# A nanobody interface with a copper(I)-binding protein

The starting design was a 121-residue nanobody set against the strands and adjoining loops of a copper(I)-binding protein from Xanthomonadaceae. All structures and binding outcomes here were computed, not measured.

Target sequence: MKLPLASLLALLLAACQPTPQGAAGDGGHASGISVASPWLRETPPGAPVVGGFLTLQNPSSGDDRLLAVESALAQRIEIHAMRDEGGVARMRELADGLPLPGGATVELQPGGHHLMFIQPQRPLQAGEHVEATLVFERAGRVPVTFEVRPLSASGASPHH

Starting nanobody: QVQLQESGGGLVQAGGSLRLSCTYSGQGDDIFAAGWFRQAPGKERETVATILVKRGLTQYADAVKGRFTISRDNAKDTVYLEMNSLKPEDTAVYYCASMTPSYAGGFWNNWGQGTQVTVSS

A model of the two together, with the target as the first chain:
């Protein structure tokens, strides 16, 4: 009996010792939650809110939950869900946080789930960086740096 | 989809008062913020006051604080601007605007056509 080709293929796969590639450079990593592409929308003067976006990946088998986001930019930051209710998109606050099932990737993006920074302390210009902390039920406190992107990059158009 | 209609503008003497109304209607989308803006001839449009519809939190331009009050009546889908102690420099076309969820904040995506306010000496 031969395990010849299967054993050789297994050895070849074992020779593929990956340099850690999945941890590279997209945002904060801590305690098993991966954060990718954190960004905020640029604000015109007088804007009462700022939209915030990122991708969260829970690689563990256990569930987690984003409970809160904290930043010096705003005393209140809400987590919002978008739902289709009878053909109409509705926004509502997830007061109990955003579920992150084990193994799931959850995207916060324009037109979908998002963060809302309430009454920001200052206007934001494209290219700025804003420090924040994501607070997870299990993973704990994860620092993140949001990049401010221009309004045009998100498909927004002035209405006038 | 959301349509905004201003009313309540007019001619008033300095020191007087006006109340502007902005009624919003249309299909589908919630609004989560509303604001009043103004534009005098030859000048850029400026923010006057804003309100977060659900929380009732307000912000004002420095030039109007203590004199103007923004408020809402959700039963009538209406946002108000109470303007007291009016000055000639408050003369402008006043516009209301709203933010809807499709932009996730940070952008005023619906505008009314404007109502003229003229403050005479």
């Amino acid at each position: 009996m031969k395990l010849p080709l299967a054993s050789l293929l297994a050895l070849l796969l074992a020779a593929c010792q990956p340099t850690p590639q999945g941890a590279a450079g997209d945002g904060g990593h801590a305690s098993g939650i991966s954060v990718a592409s954190p960004w905020l929308r640029e604000t015109p003067p007088g804007a009462p809110v700022v939209g915030g976006f990122l991708t969260l990946q829970n690689p563990s088998s256990g569930d987690d939950r984003l409970l809160a986001v904290e930043s010096a930019l705003a005393q209140r930051i809400e987590i919002h869900a978008m739902r289709d209710e009878g053909g109409v998109a509705r926004m509502r606050e997830l007061a109990d946080g955003l579920p992150l099932p084990g193994g799931a990737t959850v995207e916060l993006q324009p037109g979908g789930h998002h963060l809302m920074f309430i009454q920001p302390q200052r206007p934001l210009q494209a290219g700025e960086h804003v420090e924040a902390t994501l607070v997870f039920e299990r993973a704990g406190r994860v620092p993140v740096t949001f990049e401010v992107r221009p309004l045009s990059a998100s498909g927004a158009s002035p209405h006038h | 989809q959301v349509q905004l209609q201003e009313s309540g503008g007019g001619l008033v003497q300095a020191g007087g008062s006006l109340r502007l109304s902005c009624t919003y209607s249309g299909q589908g989308d919630d609004i989560f913020a509303a604001g009043w803006f103004r534009q005098a001839p030859g000048k850029e449009r400026e923010t006057v006051a804003t309100i977060l519809v659900k929380r009732g939190l307000t912000q004002y331009a420095d030039a109007v604080k203590g004199r103007f009050t923004i408020s809402r009546d959700n039963a009538k889908d209406t946002v108000y601007l109470e303007m007291n102690s009016l000055k000639p420099e408050d003369t402008a076309v006043y516009y209301c605007a709203s933010m809807t969820p499709s932009y996730a904040g940070g952008f005023w995506n619906n505008w009314g056509q404007g109502t003229q306010v003229t403050v005479s000496s």

Numbering runs sequentially along each chain, not by an antibody scheme. In CDR1, D30 formed a salt bridge with target R90, and F32 lay against target V49, M91 and M116. In CDR2, R55 paired with target E78 and E93, while residues 57 to 59 met target Q119. CDR3 reached target R41 through backbone hydrogen bonds, and binder T50, L52, M99 and W108 surrounded target P48.

## Around target P48, Q119 and R90

Swapping in A33→S/N109→D left the nanobody a weaker predicted binder than the start. Residue 33 only grazed target P48 in either form, and residue 109 had no lasting contact. Binder G105 lost its backbone hydrogen bond to target R41, but the substituted residues' own contacts did not explain the result. The start remained the reference, the best design so far.

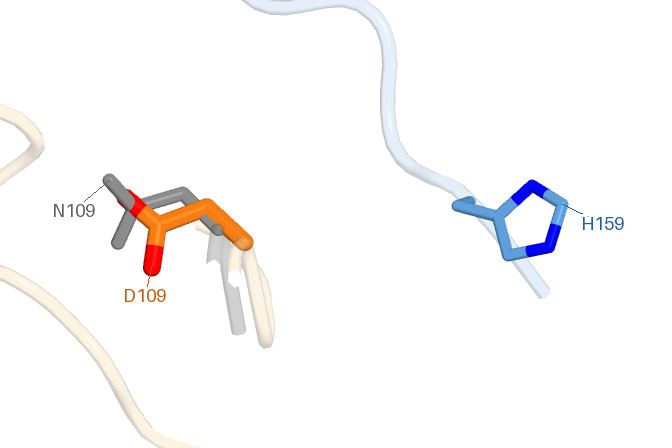
N109→D near target H159, with the old side chain gray, the new one orange and the target blue. Each close-up shows one of several predicted models, with close polar atoms joined by dashes; only those that persist from model to model count as bonds in the text.

The L57→G substitution reduced predicted affinity. Leucine had rested against target Q119, which glycine hardly reached, and binder L52 lost contact with target V49 and I118. The side chain probably helped seat CDR2, which a flexible glycine could also have loosened.

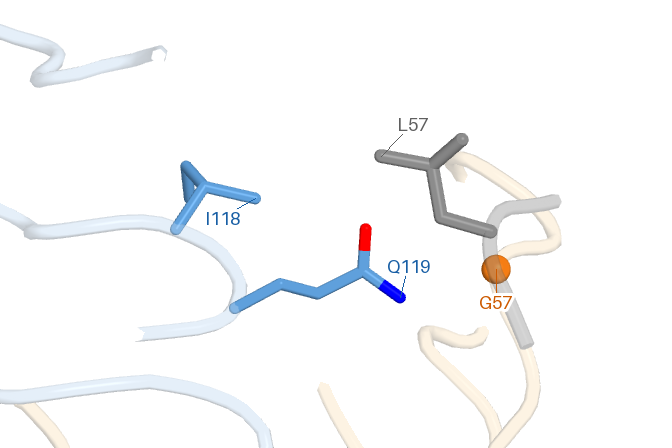
L57→G beside target I118 and Q119.

With D30→N/W108→F, modelled binding went up. Asparagine gave up the salt bridge to target R90 but stayed against it and hydrogen-bonded to the backbone of target A89. Its amide can donate a hydrogen bond, which a carboxylate cannot. Binder D29 took over the salt bridge, and binder Q27 met target V88. F108 covered target P48 as tryptophan had. Neither substitution was tested alone, and both entered the new reference.

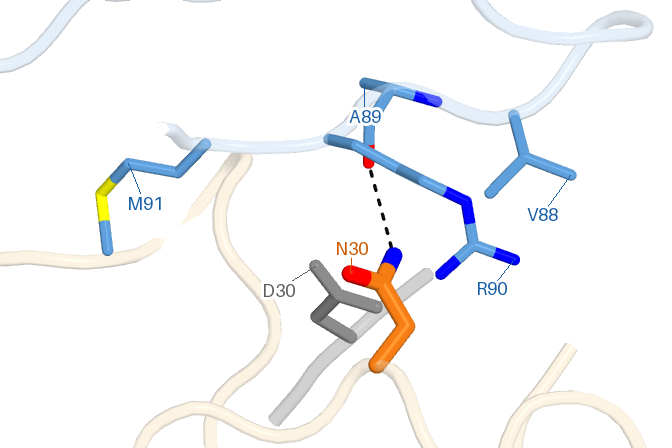
D30→N beside target V88, A89, R90 and M91.

## CDR2 and its surroundings

When T50→S/L57→F was introduced, the computed complex was weaker, and the pair was dropped. Serine kept threonine's contact with target P48. Phenylalanine left target Q119 for R76 and I118, while binder R55 stopped leaning on target R76. The ring may have disturbed its neighbours, though the methyl group lost at position 50 could also have mattered.

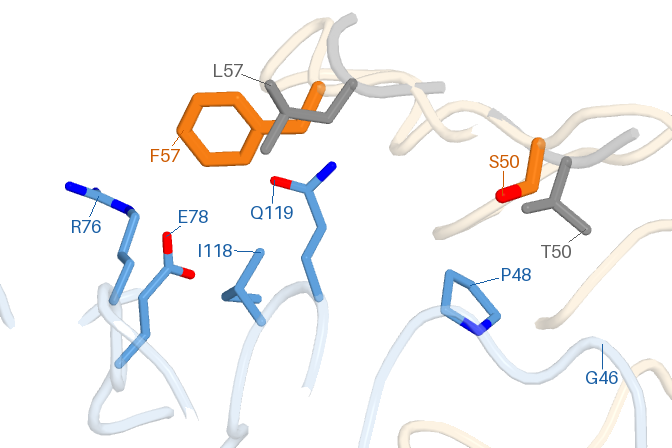
T50→S/L57→F among target P48, R76, I118 and Q119.

L57→F/M99→R was predicted to lower affinity sharply and was not kept. This time the ring retained target Q119 while adding R76 and I118. Methionine had touched target V49, whereas arginine sat near target R41, and the nanobody shifted. Trading a nonpolar contact for repulsion between positive charges plausibly contributed, but this variant did not isolate that effect.

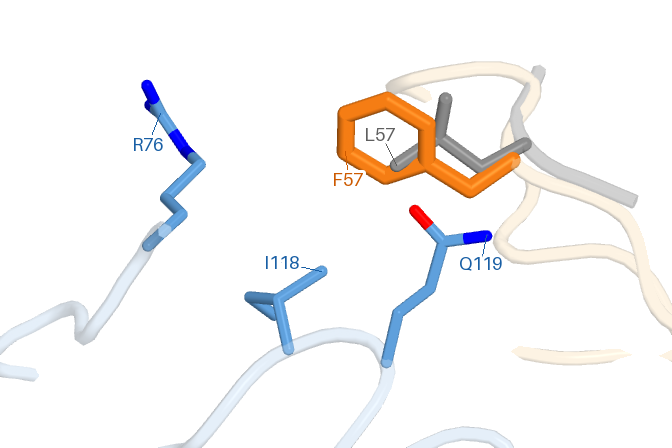
L57→F with target R76, I118 and Q119.

The prediction for L52→A/Q59→F was a large loss, so the reference stood. Leucine had spanned target P48, V49 and I118, while alanine merely brushed P48. Residue 59 moved from target Q119 to G46. Stripping a hydrophobic patch and leaving Q119 could each have been costly, and new hydrogen bonds elsewhere did not compensate.

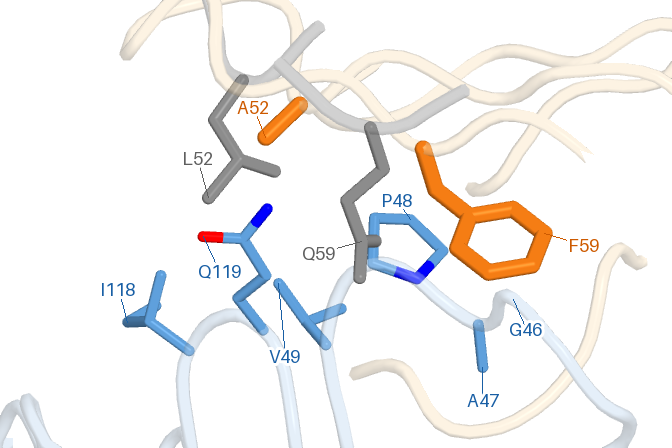
L52→A/Q59→F with target G46, P48, V49, I118 and Q119.

## From target R41 across the strands

Swapping in G106→F made the nanobody a stronger predicted binder and gave a new reference. Glycine had scarcely reached target V49, but the ring lay against target V49, V50, G51, M91, H114 and M116. Covering this largely nonpolar surface probably drove the gain. The nanobody also repositioned: its K54 paired with target E93, while its F32 let go of target V49 and M116.

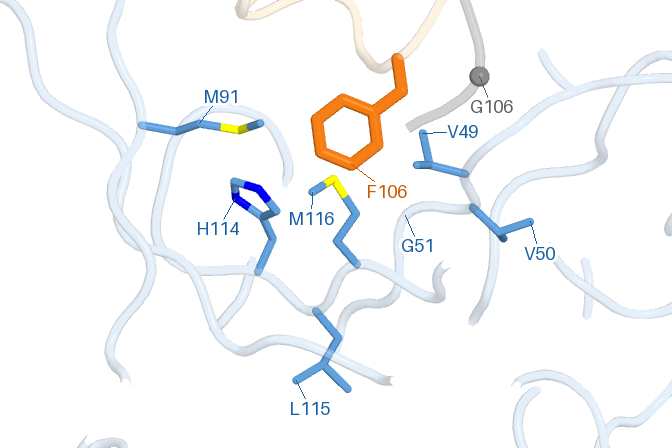
G106→F among target V49, V50, G51, M91, H114 and M116, with the old binder laid onto the new pose.

The R55→Y/G105→L pair was about neutral for predicted affinity and was not retained. Arginine had bridged to target E78 and E93 while lying close to the like-charged target R76. Tyrosine rested on R76 and E78 and hydrogen-bonded to the latter, so relief of repulsion may have offset the lost salt bridges. Leucine met target R41 and P110, where glycine had only skimmed R41.

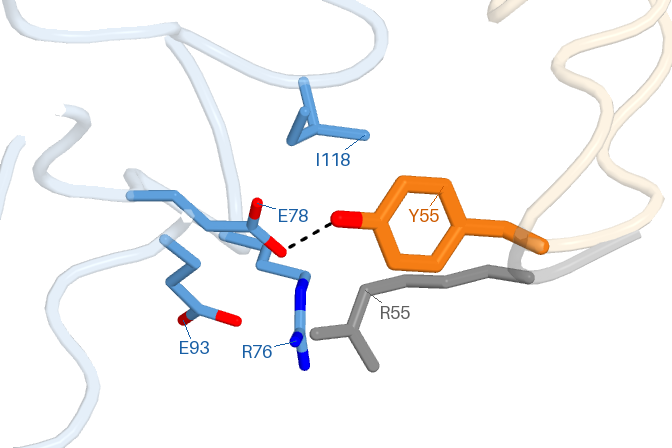
R55→Y with target R76, E78, E93 and I118.

With A104→G, modelled binding stayed roughly put, and the reference was unchanged. Both residues made only glancing contact with target R41, suggesting that the methyl group contributed little.

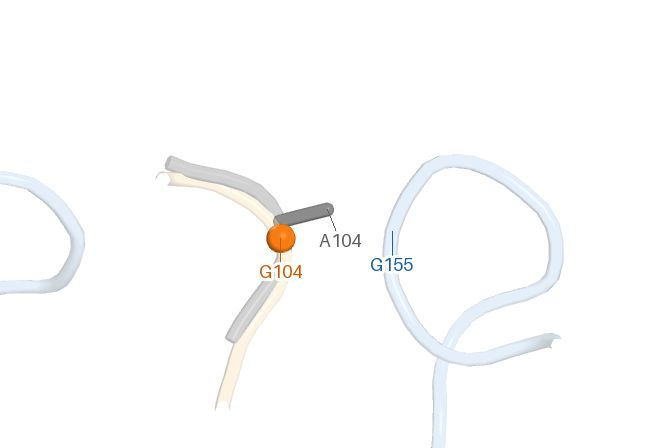
A104→G near target G155.

When G105→L was introduced alone, the computed complex was much the same. Leucine replaced a faint touch on target R41 with fuller contact to R41 and A156, and binder Y103 gained a backbone hydrogen bond to target G111. Extra contacts here brought no evident benefit, so glycine stayed.

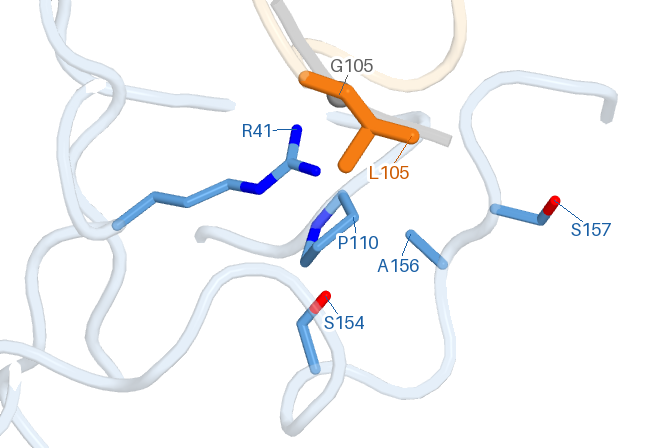
G105→L with target R41, P110 and A156.

L52→I/G105→L was expected to leave affinity essentially intact and was set aside. Isoleucine kept target P48 but lost V49, while L105 only grazed target R41 and S154. The similar size and nonpolar character of the two residues at 52 probably made the exchange tolerable.

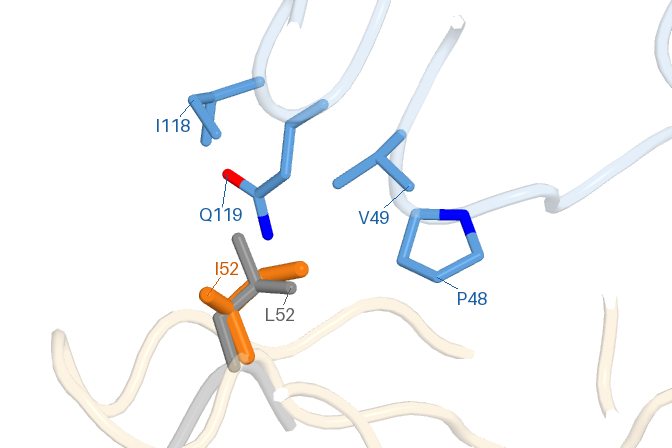
L52→I with target P48, V49, I118 and Q119.

The prediction for F32→V was no appreciable change, and phenylalanine remained. Valine preserved the contact with target M91 and added M116. A smaller hydrophobic side chain apparently sufficed, perhaps because binder F106 now covered much of that surface.

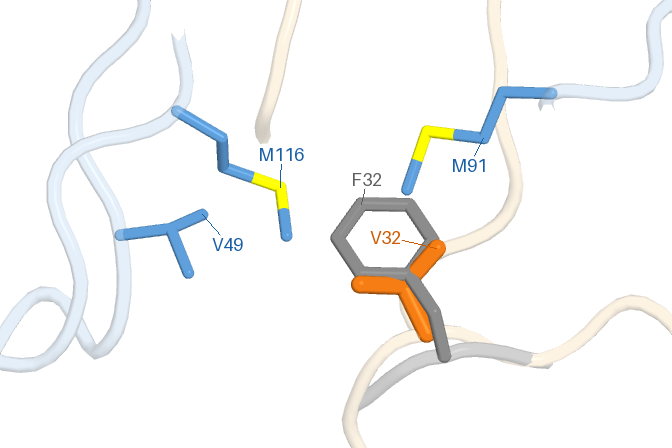
F32→V beside target V49, M91 and M116.

Swapping in L52→I/R55→Y left the nanobody a stronger predicted binder, and this variant became the reference. Residue 52 held target P48 and exchanged V49 for I118. Tyrosine again replaced arginine's charge interactions with packing on target R76 and E78 and a hydrogen bond to E78, and now also reached I118. Binder K54 added a salt bridge to target E78, and binder F32 regained target V49 and M116. Each substitution had been neutral alongside G105→L, so the two may have cooperated around I118.

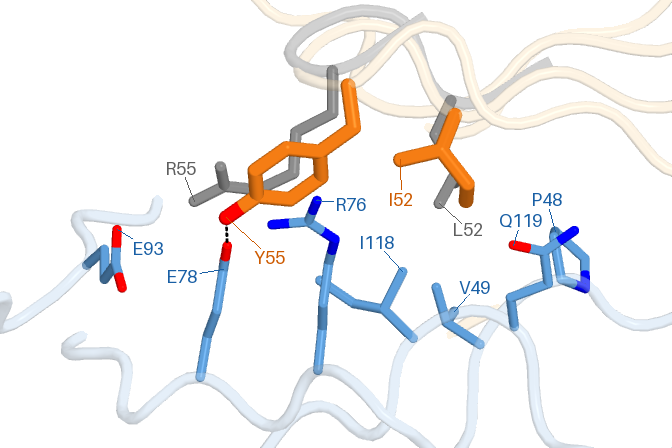
L52→I/R55→Y with target P48, R76, E78 and I118.

## The strand carrying target R90

The P101→D/Y103→G pair reduced predicted affinity and was discarded. Proline had lain against target M82, A89, R90 and M91, and tyrosine against target M82, A89 and G111. Aspartate made salt bridges to target R90 and R92 and a backbone hydrogen bond to M91, which glycine only brushed. Binder N30 lost its hold on target A89 and R90. The new polar contacts apparently could not repay the lost packing and, possibly, loop rigidity.

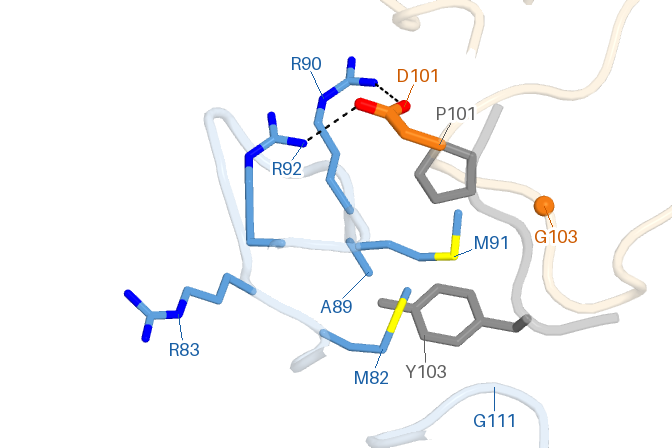
P101→D/Y103→G with target M82, A89, R90, M91, R92 and G111.

With D29→F/A104→G, modelled binding went down steeply, and the reference held. Phenylalanine touched target R90 but could not replace the salt bridge, while residue 104 still only skimmed target R41. Since A104→G had been neutral earlier, position 29 was the likelier cause.

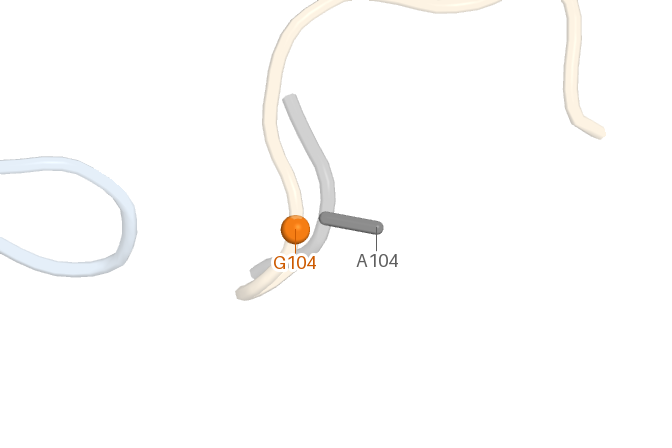
A104→G, with no target residue close enough to be drawn.

When D29→F was introduced alone, the computed complex was far weaker than the reference, so this substitution sufficed for a large loss. The salt bridge to target R90 vanished, and the ring found no stable partner. As in the paired variant, binder N30 lost target R90 and binder I52 lost target I118, suggesting that the charge pair steadied the wider interface.

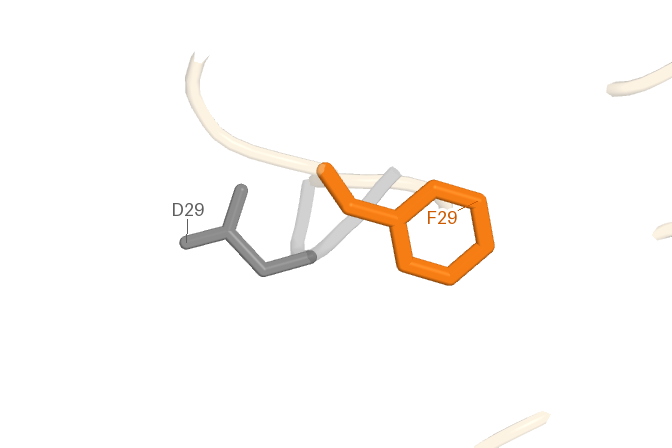
D29→F, with the old binder laid onto the new pose and no target residue close enough to be drawn.

## The interface as a whole

The best design carried D30→N/L52→I/R55→Y/G106→F/W108→F. It was predicted to bind far better than the start, with a confidently modelled interface.

Final nanobody: QVQLQESGGGLVQAGGSLRLSCTYSGQGDNIFAAGWFRQAPGKERETVATIIVKYGLTQYADAVKGRFTISRDNAKDTVYLEMNSLKPEDTAVYYCASMTPSYAGFFFNNWGQGTQVTVSS

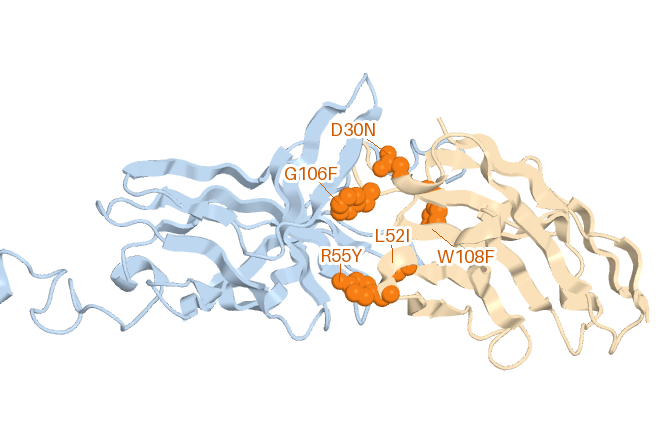
The final complex, with the target pale blue, the binder pale orange and side chains that differ from the start as orange spheres.

The predictions favored an acidic side chain at binder position 29 facing target R90, and an aromatic ring at 106 on the surface around target V49 and M116. They also favored two pairs: asparagine at 30 with phenylalanine at 108, and isoleucine at 52 with tyrosine at 55, the latter pair meeting at target I118. Binder L57, P101 and Y103 were best retained among the options tried, whereas positions 32, 104 and 105 tolerated the changes made.

The predictions disfavored replacing the charge at binder 29 with a ring and removing the side chain at 57. They also went against combinations that put a ring at 57, shrank 52 to alanine, stripped the packing at 101 and 103, or brought a positive charge near target R41.